Q: What chemical problem does this site on the bacterial damage-inducible protein DinB pose?

A: A binder must cover two kinds of surface: loops bearing glycines and positively charged side chains, and helices exposing aromatic and aliphatic ones. Burying either costs contact with water, which suitable partners must repay. All structures and binding outcomes here are computed, not measured.

Q: The target sequence is: MKEQILETWYINNRVNLMLLDAISDKGFECTLSKRGGRNVALQFAHMHLVRLYRIENYAKDLVKDQTRIDKEKKVTRDLLKKCLNESADAMAEFIGSGIDNEGKIKGFKRGVIPMLGYLISHEAHHRGSILLTLKTCGHPMPKEVRYGIWEWNRI

The starting minibinder, of 89 residues, is: QSDSLSDVFSFLLAVLLQSSSPEEADEIFDFAYKALENVKDELLKAVKENIKDPDVKSELQIQIYEMYDQELDYLQELEAEFERERERQ

Predicted complex (target, then binder):
């Protein structure tokens, strides 16, 4: 059970990595806003930040060495991949501690499984916005990517 | 609570946009994005400085970021809708 729960989290992270590999440099700059909204790169950066916020006050050692993203500088594919892999590992350790504690985890009263569902749902929400943004800007993802991110038996 | 604040913000923004030239609407959106960022930052600062219980602190910080995330999405959607209406006439 613990291994399936952690694998579920890592499958979710690999979906992000598949998109990061497929999105062009121009795709990362796409946005629905000509001003203060998040472009595609910043939406991925936001996922990383939310992962860290969930851990920081309860297990500071898990996030002390995490790479931080400066939104005022160029956010590259390589930086996003590094960050998401780092925060995925930190989150997997945090989730693993909750599983080892009878499914109880600090910062989420309903337990580790509902927290996992929340985190995946949050990142899937932003992936939906990313795909829509890319399509609207004329940089749609190819069918292989759009369907491939749903093939959780293979990812 | 957060819904009440969001409803007031949305109503005032809609009223301002109805009365605006295209140039004024751009300034209203610029202000709205900056105001949202400033509100988030000030609320986070207030939590950091005044909340000592780590569970309460973390819960409030998460709620502030969730509110910010939802309001930013709404503002982005409103801007996109405004641009589509402008193109239609």
């Amino acid at each position: 059970m613990k291994e399936q729960i952690l694998e579920t989290w890592y499958i979710n992270n690999r979906v992000n990595l598949m998109l990061l590999d497929a999105i062009s440099d121009k795709g990362f700059e796409c946005t629905l806003s000509k001003r203060g909204g998040r472009n595609v790169a910043l939406q991925f950066a936001h996922m990383h930040l939310v992962r860290l916020y969930r851990i920081e006050n309860y297990a500071k050692d898990l996030v002390k060495d995490q790479t931080r993203i400066d939104k005022e500088k160029k956010v590259t594919r390589d930086l996003l991949k590094k960050c998401l892999n780092e925060s995925a590992d930190a989150m997997a350790e945090f989730i693993g501690s909750g599983i080892d504690n009878e499914g109880k985890i600090k910062g989420f009263k309903r337990g580790v499984i509902p927290m996992l569902g929340y985190l995946i749902s949050h990142e899937a929400h932003h992936r939906g916005s990313i795909l829509l943004t890319l399509k609207t800007c004329g940089h749609p993802m190819p069918k292989e990517v759009r369907y491939g991110i749903w093939e959780w038996n293979r990812i | 609570q957060s819904d009440s604040l969001s409803d007031v913000f949305s109503f005032l923004l809609a009223v301002l946009l109805q009365s605006s030239s295209p140039e004024e609407a751009d300034e209203i959106f610029d202000f709205a994005y900056k105001a949202l960022e400033n509100v988030k930052d000030e609320l986070l600062k207030a939590v950091k400085e005044n909340i000592k219980d780590p569970d309460v602190k973390s819960e409030l910080q998460i709620q502030i970021y969730e509110m910010y995330d939802q309001e930013l999405d709404y503002l982005q959607e409103l801007e996109a809708e405004f641009e589509r209406e402008r193109e239609r006439q």

Is this binder improved by p.Phe29Ser/p.Asp69Gln? Its Phe29 rests against target Arg35, while Asp69 forms a salt bridge with target Arg38 and a hydrogen bond with His46.

A: It appears not; predicted binding worsens, and the starting design stays. The candidate has no reliable modelled placement. Losing a nonpolar surface or a charge partner could each be responsible.

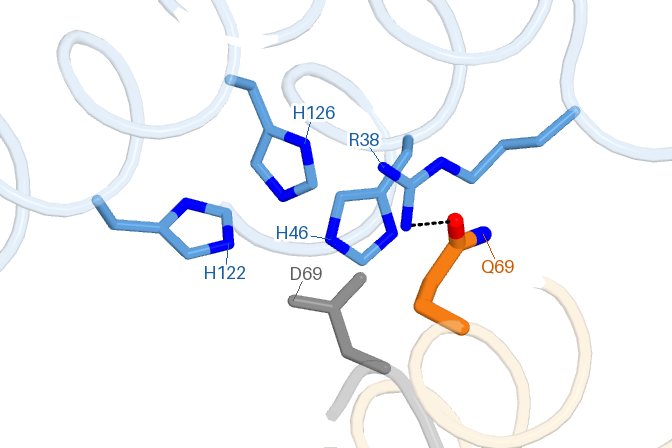
The p.Asp69Gln mutation near target Arg38, His46, His122 and His126, with the old side chain gray, the new one orange and target residues blue. Only one of the repeated predictions is pictured each time, with dashes for its possible hydrogen bonds; a bond that most other predictions lack is treated as absent in the text.

Q: In your view, is p.Phe29Arg/p.Glu79Arg a gain or a loss? Both binder residues touch target Arg35, Glu79 through a salt bridge, and Glu79 also hydrogen-bonds to target Ser33 and the Lys34 backbone.

A: Seemingly a loss in predicted binding, so it is dropped. Again the binder's position is uncertain. Two new positive charges beside a lysine and an arginine probably cause repulsion, though neither mutation is isolated.

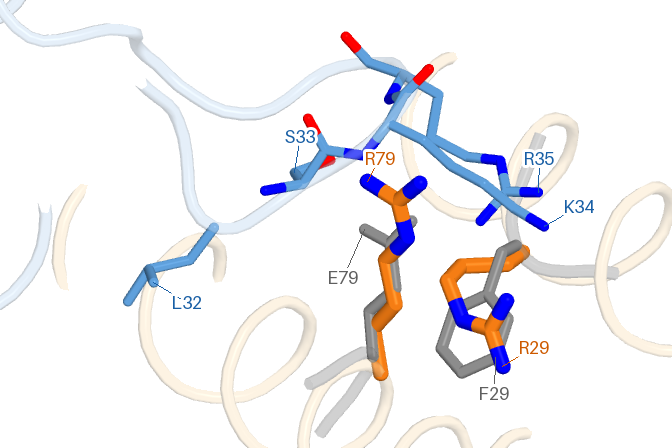
The p.Phe29Arg/p.Glu79Arg variant laid onto the earlier design's pose, by target Leu32, Ser33, Lys34 and Arg35.

Q: Tell me plainly whether p.Asp7Arg/p.Gln76Tyr helps or harms. Binder Asp7, in the first helix, has no lasting target contact; Gln76, in the third, touches target Gly37 and hydrogen-bonds to the Arg38 backbone.

A: It helps, by prediction, and becomes the running best. Arg7 makes no lasting contact either, while Tyr76 lies against target Leu32 and Ser33. A broad ring may cover this loop better than glutamine does, but the gain belongs to the pair.

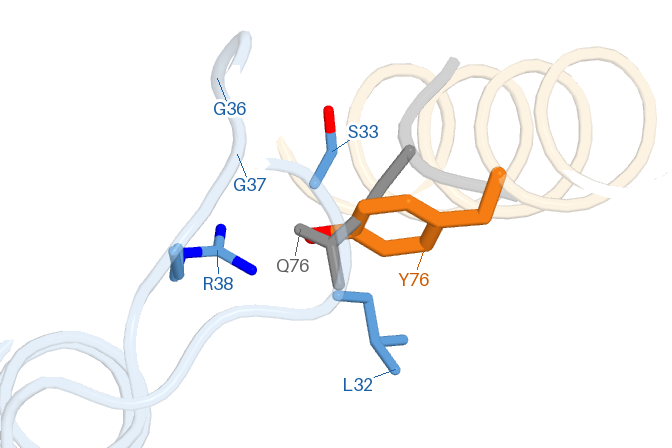
The p.Gln76Tyr mutation beside target Leu32, Ser33, Gly36, Gly37 and Arg38.

Q: Is the p.Asp55Phe candidate predicted to bind less well than the running best? Binder Asp55, early in the third helix, hydrogen-bonds to target Tyr58.

A: Yes, weaker binding is predicted, so Asp55 stays. Phenylalanine only grazes Tyr58, and binder Asp30 loses its salt bridge to target Arg35. The ring seems to give up a polar, charged group without finding much surface to cover.

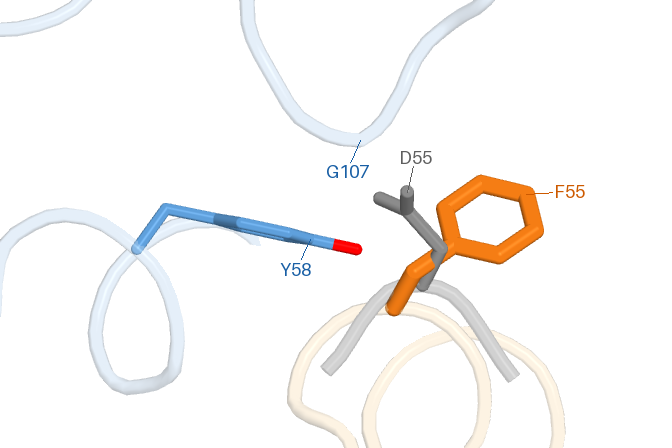
The p.Asp55Phe mutation near target Tyr58 and Gly107.

Q: Is the binder improved by p.Asp26Phe/p.Tyr33Leu? In its second helix, Asp26 pairs with target Arg35, and Tyr33 lies across target Ser33, Arg35 and Gly36.

A: It appears not; predicted binding is far worse, and the pair is discarded. No dependable arrangement of the complex emerges. Removing both a counter-charge and a flat ring plausibly loosens the hold on this loop, in unknown shares.

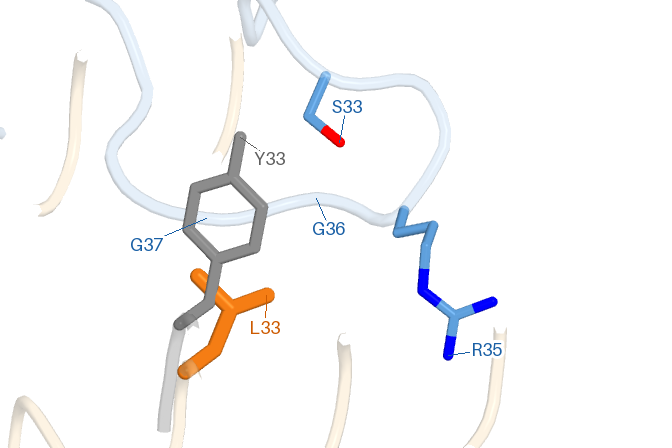
The p.Tyr33Leu mutation facing target Ser33, Arg35, Gly36 and Gly37.

Q: Is p.Asp30Glu/p.Tyr65His a gain or a loss? Binder Asp30 forms a salt bridge with target Arg35, and Tyr65 sits against His46, Leu49 and Tyr53 on a target helix.

A: Seemingly neither; the prediction is a wash, and the running best stands. Glu30 still touches Arg35, without the bridge, and His65 keeps all three neighbours. A smaller ring apparently covers that patch adequately.

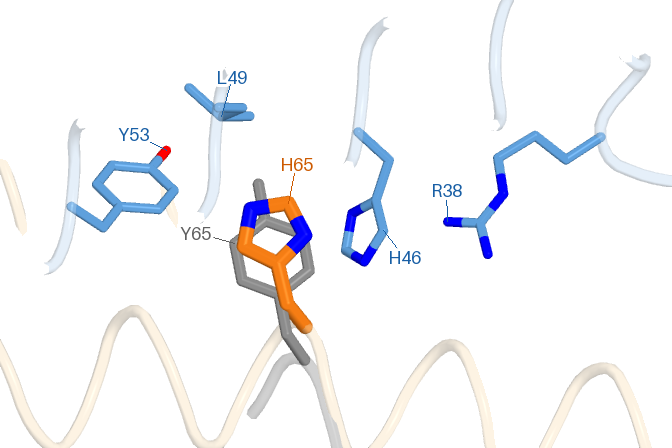
The p.Tyr65His mutation among target Arg38, His46, Leu49 and Tyr53.

Q: Does p.Ser58Thr help or harm? Binder Ser58, in the third helix, rests on target Tyr58.

A: It helps predicted binding and is carried forward. Thr58 keeps that contact and adds a hydrogen bond to target Asn57. Its extra methyl group may fill space and steady the hydroxyl in a useful orientation.

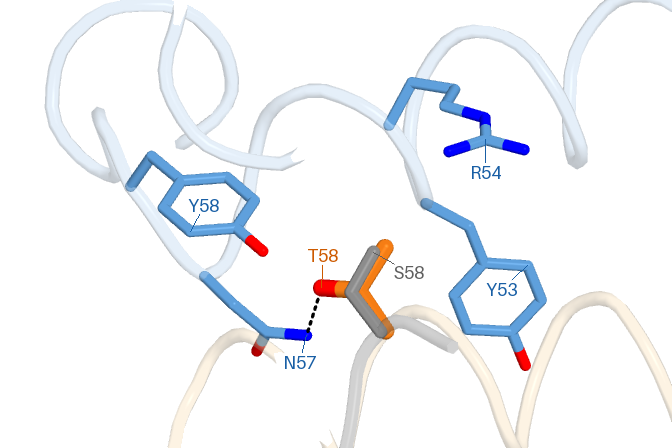
The p.Ser58Thr mutation near target Tyr53, Arg54, Asn57 and Tyr58.

Q: Is weaker binding predicted for p.Asp30Tyr, which replaces a binder residue that touches and charge-pairs with target Arg35?

A: No, comparable binding is expected, and Asp30 is retained. Tyr30 only brushes Arg35, while binder Asp26 settles against it. This bridge looks dispensable, perhaps because other acidic residues also serve that arginine.

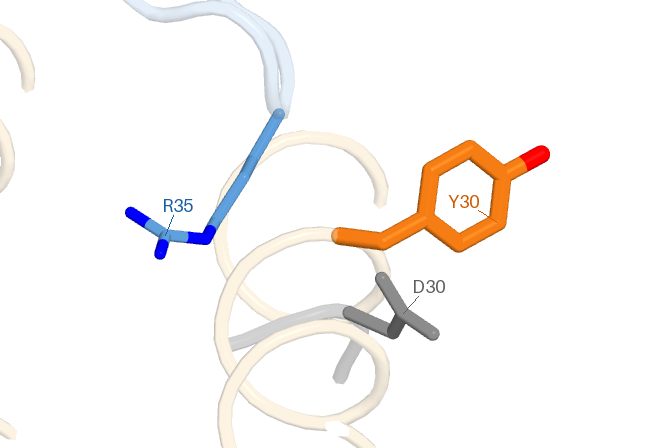
The p.Asp30Tyr mutation beside target Arg35.

Q: Is the binder improved by p.Ile62Leu/p.Tyr65Leu? Its Ile62 makes only glancing contact with target Val50, Tyr53, Arg54 and Tyr118, while Tyr65 covers target His46, Leu49 and Tyr53.

A: It appears so in the prediction, and this becomes the running best. Leu62 fits against Tyr53 and Arg54, Leu65 keeps the tyrosine's partners, and binder Leu44 now reaches Tyr53, although Asp30 loses its bridge. Leucine suits helices, and the two together probably mesh more closely with this largely nonpolar face.

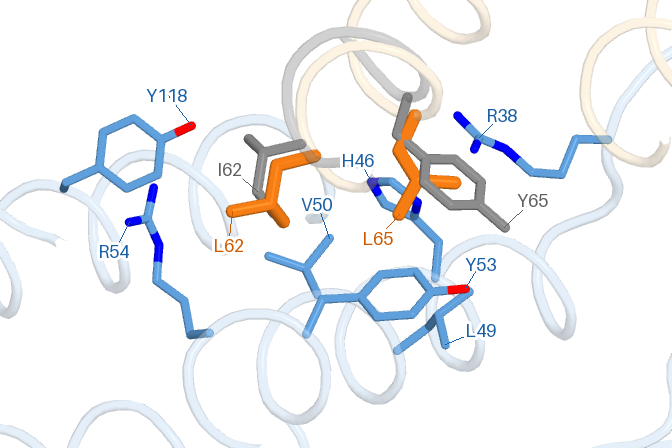
The p.Ile62Leu/p.Tyr65Leu mutations with target His46, Leu49, Val50, Tyr53 and Arg54 among the neighbours.

Q: Is p.Phe29Leu/p.Glu83Met a gain or a loss? Binder Phe29 leans on target Arg35, and Glu83, late in the third helix, now forms a salt bridge with it.

A: Seemingly a gain in predicted binding, and both are kept. Leu29 still leans on Arg35, while Met83 has no stable partner. Binder Asp26 gains a backbone hydrogen bond with Arg35, and Asp30 recovers its bridge. Leucine may let the loop settle better while keeping the nonpolar character that serine and arginine lacked, though position 29 never changes alone.

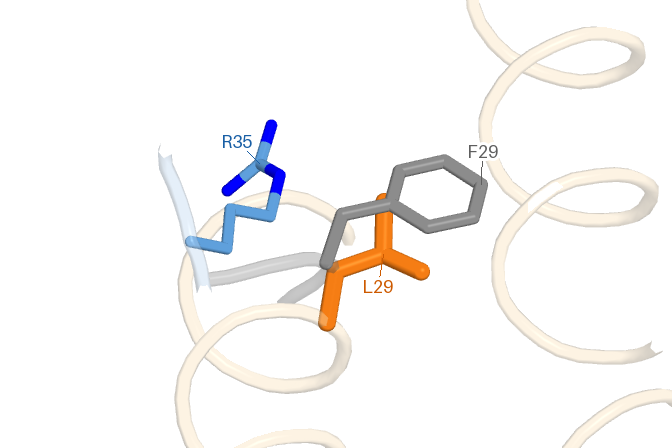
The p.Phe29Leu mutation against target Arg35.

Q: Tell me plainly whether p.Asp55Glu/p.Arg86Lys helps or harms. Binder Asp55 touches and hydrogen-bonds to target Tyr58; Arg86, near the chain's end, now has no persistent target contact.

A: Neither, really, as predicted, so the pair is not adopted. Glu55 skims target Tyr58 and Lys109, binder Pro54 loses a backbone hydrogen bond to Tyr58, and Lys86 remains unengaged. Both mutations conserve charge, which may explain the tolerance.

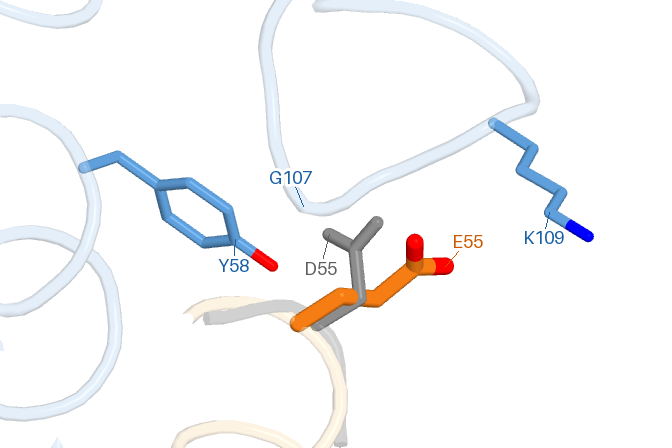
The p.Asp55Glu mutation near target Tyr58, Gly107 and Lys109.

Q: Would the p.Glu59Asn/p.Arg84Ala candidate be expected to bind less well than the running best? Neither of these third-helix binder residues touches the target consistently.

A: No, comparable binding is predicted, and the running best is unchanged. Neither replacement finds a partner. Binder Leu62 regains contact with target Arg54 and Pro54 loses its hydrogen bond, shifts that seem to matter little overall.

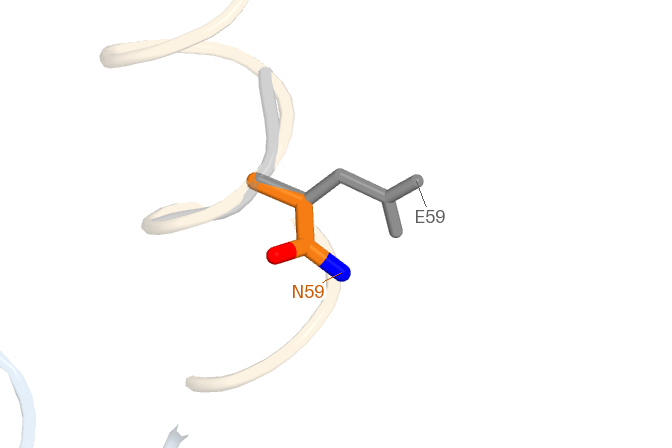
The p.Glu59Asn mutation, with no target residue close enough to draw.

Q: Is the binder improved by p.Lys40Leu/p.Leu72Gly? Its Lys40 sits near the like-charged target Lys71, and Leu72 rests on target Gly37.

A: It appears not; predicted binding is far worse, so both are rejected. Neither new residue holds a contact, and binder Tyr33, Asp55 and Leu65 lose packing against target Ser33, Tyr58 and His46, respectively. Glycine removes a side chain and tends to destabilize helices, which could outweigh any relief of repulsion, but Leu40 may share the blame.

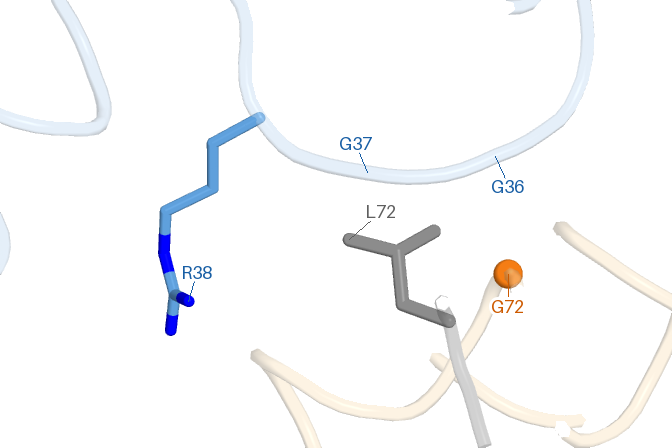
The p.Leu72Gly mutation by target Gly36, Gly37 and Arg38.

Q: Is p.Asp55Glu alone a gain or a loss, given binder Asp55's packing and hydrogen bond with target Tyr58?

A: Seemingly neither in the prediction, and Asp55 remains. Glu55 again just grazes target Tyr58 and Lys109, and the Pro54 hydrogen bond disappears. Both glutamate and phenylalanine give up aspartate's hydrogen bond, yet only phenylalanine is predicted to hurt, so charge or polarity probably matters more than that bond.

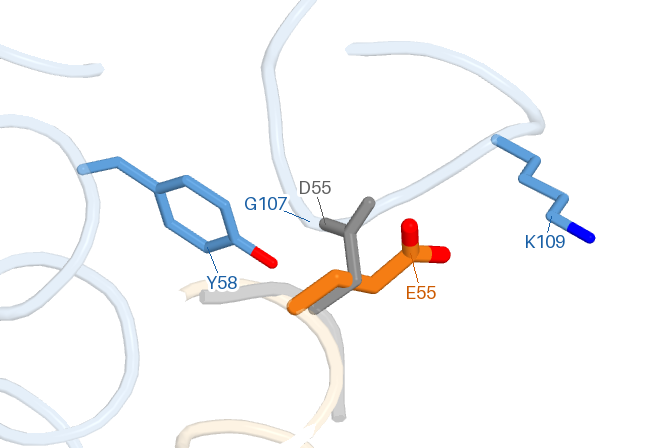
The p.Asp55Glu mutation on its own, near target Tyr58, Gly107 and Lys109.

Q: Does p.Arg84Ala alone help or harm? Binder Arg84 has no regular partner on the target.

A: Neither, really; predicted binding holds level, and Arg84 stays. Alanine finds no partner either, as fits a position outside the interface.

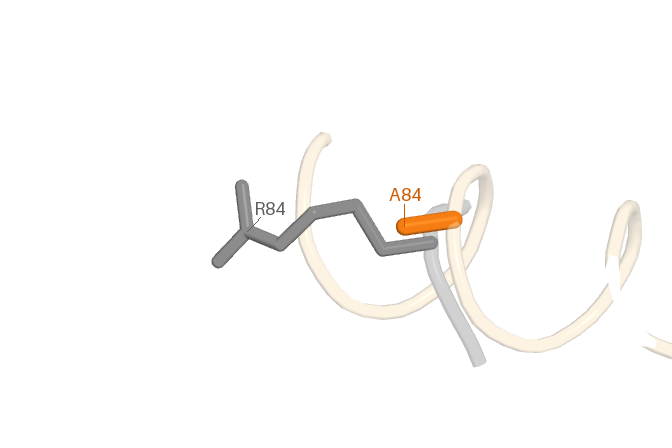
The p.Arg84Ala mutation, with no target residue near enough to show.

Q: Which design is best overall?

A: The one carrying p.Asp7Arg/p.Phe29Leu/p.Ser58Thr/p.Ile62Leu/p.Tyr65Leu/p.Gln76Tyr/p.Glu83Met. It is predicted to bind far better than the start, with a confidently modelled interface.

Its sequence is: QSDSLSRVFSFLLAVLLQSSSPEEADEILDFAYKALENVKDELLKAVKENIKDPDVKTELQLQILEMYDQELDYLYELEAEFMRERERQ

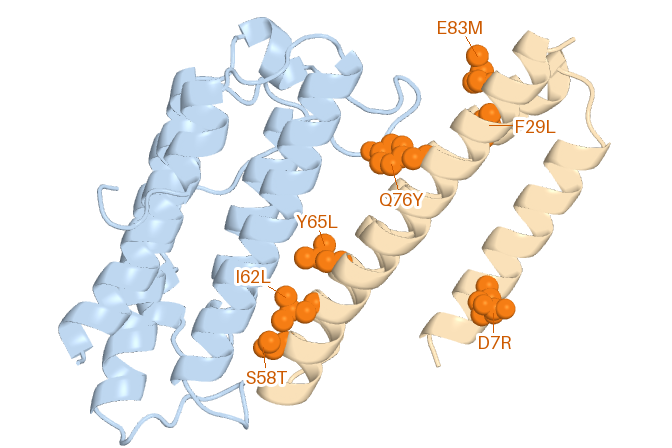
The whole final complex, with the target pale blue, the binder pale orange and side chains that differ from the start as orange spheres.

Q: What does this target want from a binder?

A: Along the target loop from Leu32 to Arg38, the predictions favor acidic partners alongside broad or nonpolar side chains. Binder Asp26 and Glu79 pair with Arg35, and Asp69 with Arg38, while Leu29, Tyr33, Leu72 and Tyr76 cover the loop. Binder Glu37 and Asp41 also pair with target Lys71, though their value is untested.

On the target helix bearing His46, Leu49, Val50 and Tyr53, they favor leucines at binder positions 62 and 65. Beside target Asn57 and Tyr58, they favor threonine at binder position 58 and an acidic residue at 55. Binder positions 30 and 84 appear tolerant.

They disfavor phenylalanine at binder position 55. With the caution that the evidence comes from paired mutations, they also argue against positive charges facing Arg35, glycine at 72, and stripping away the acids or nonpolar side chains that hold the loop at 26, 29, 33, 69 and 79.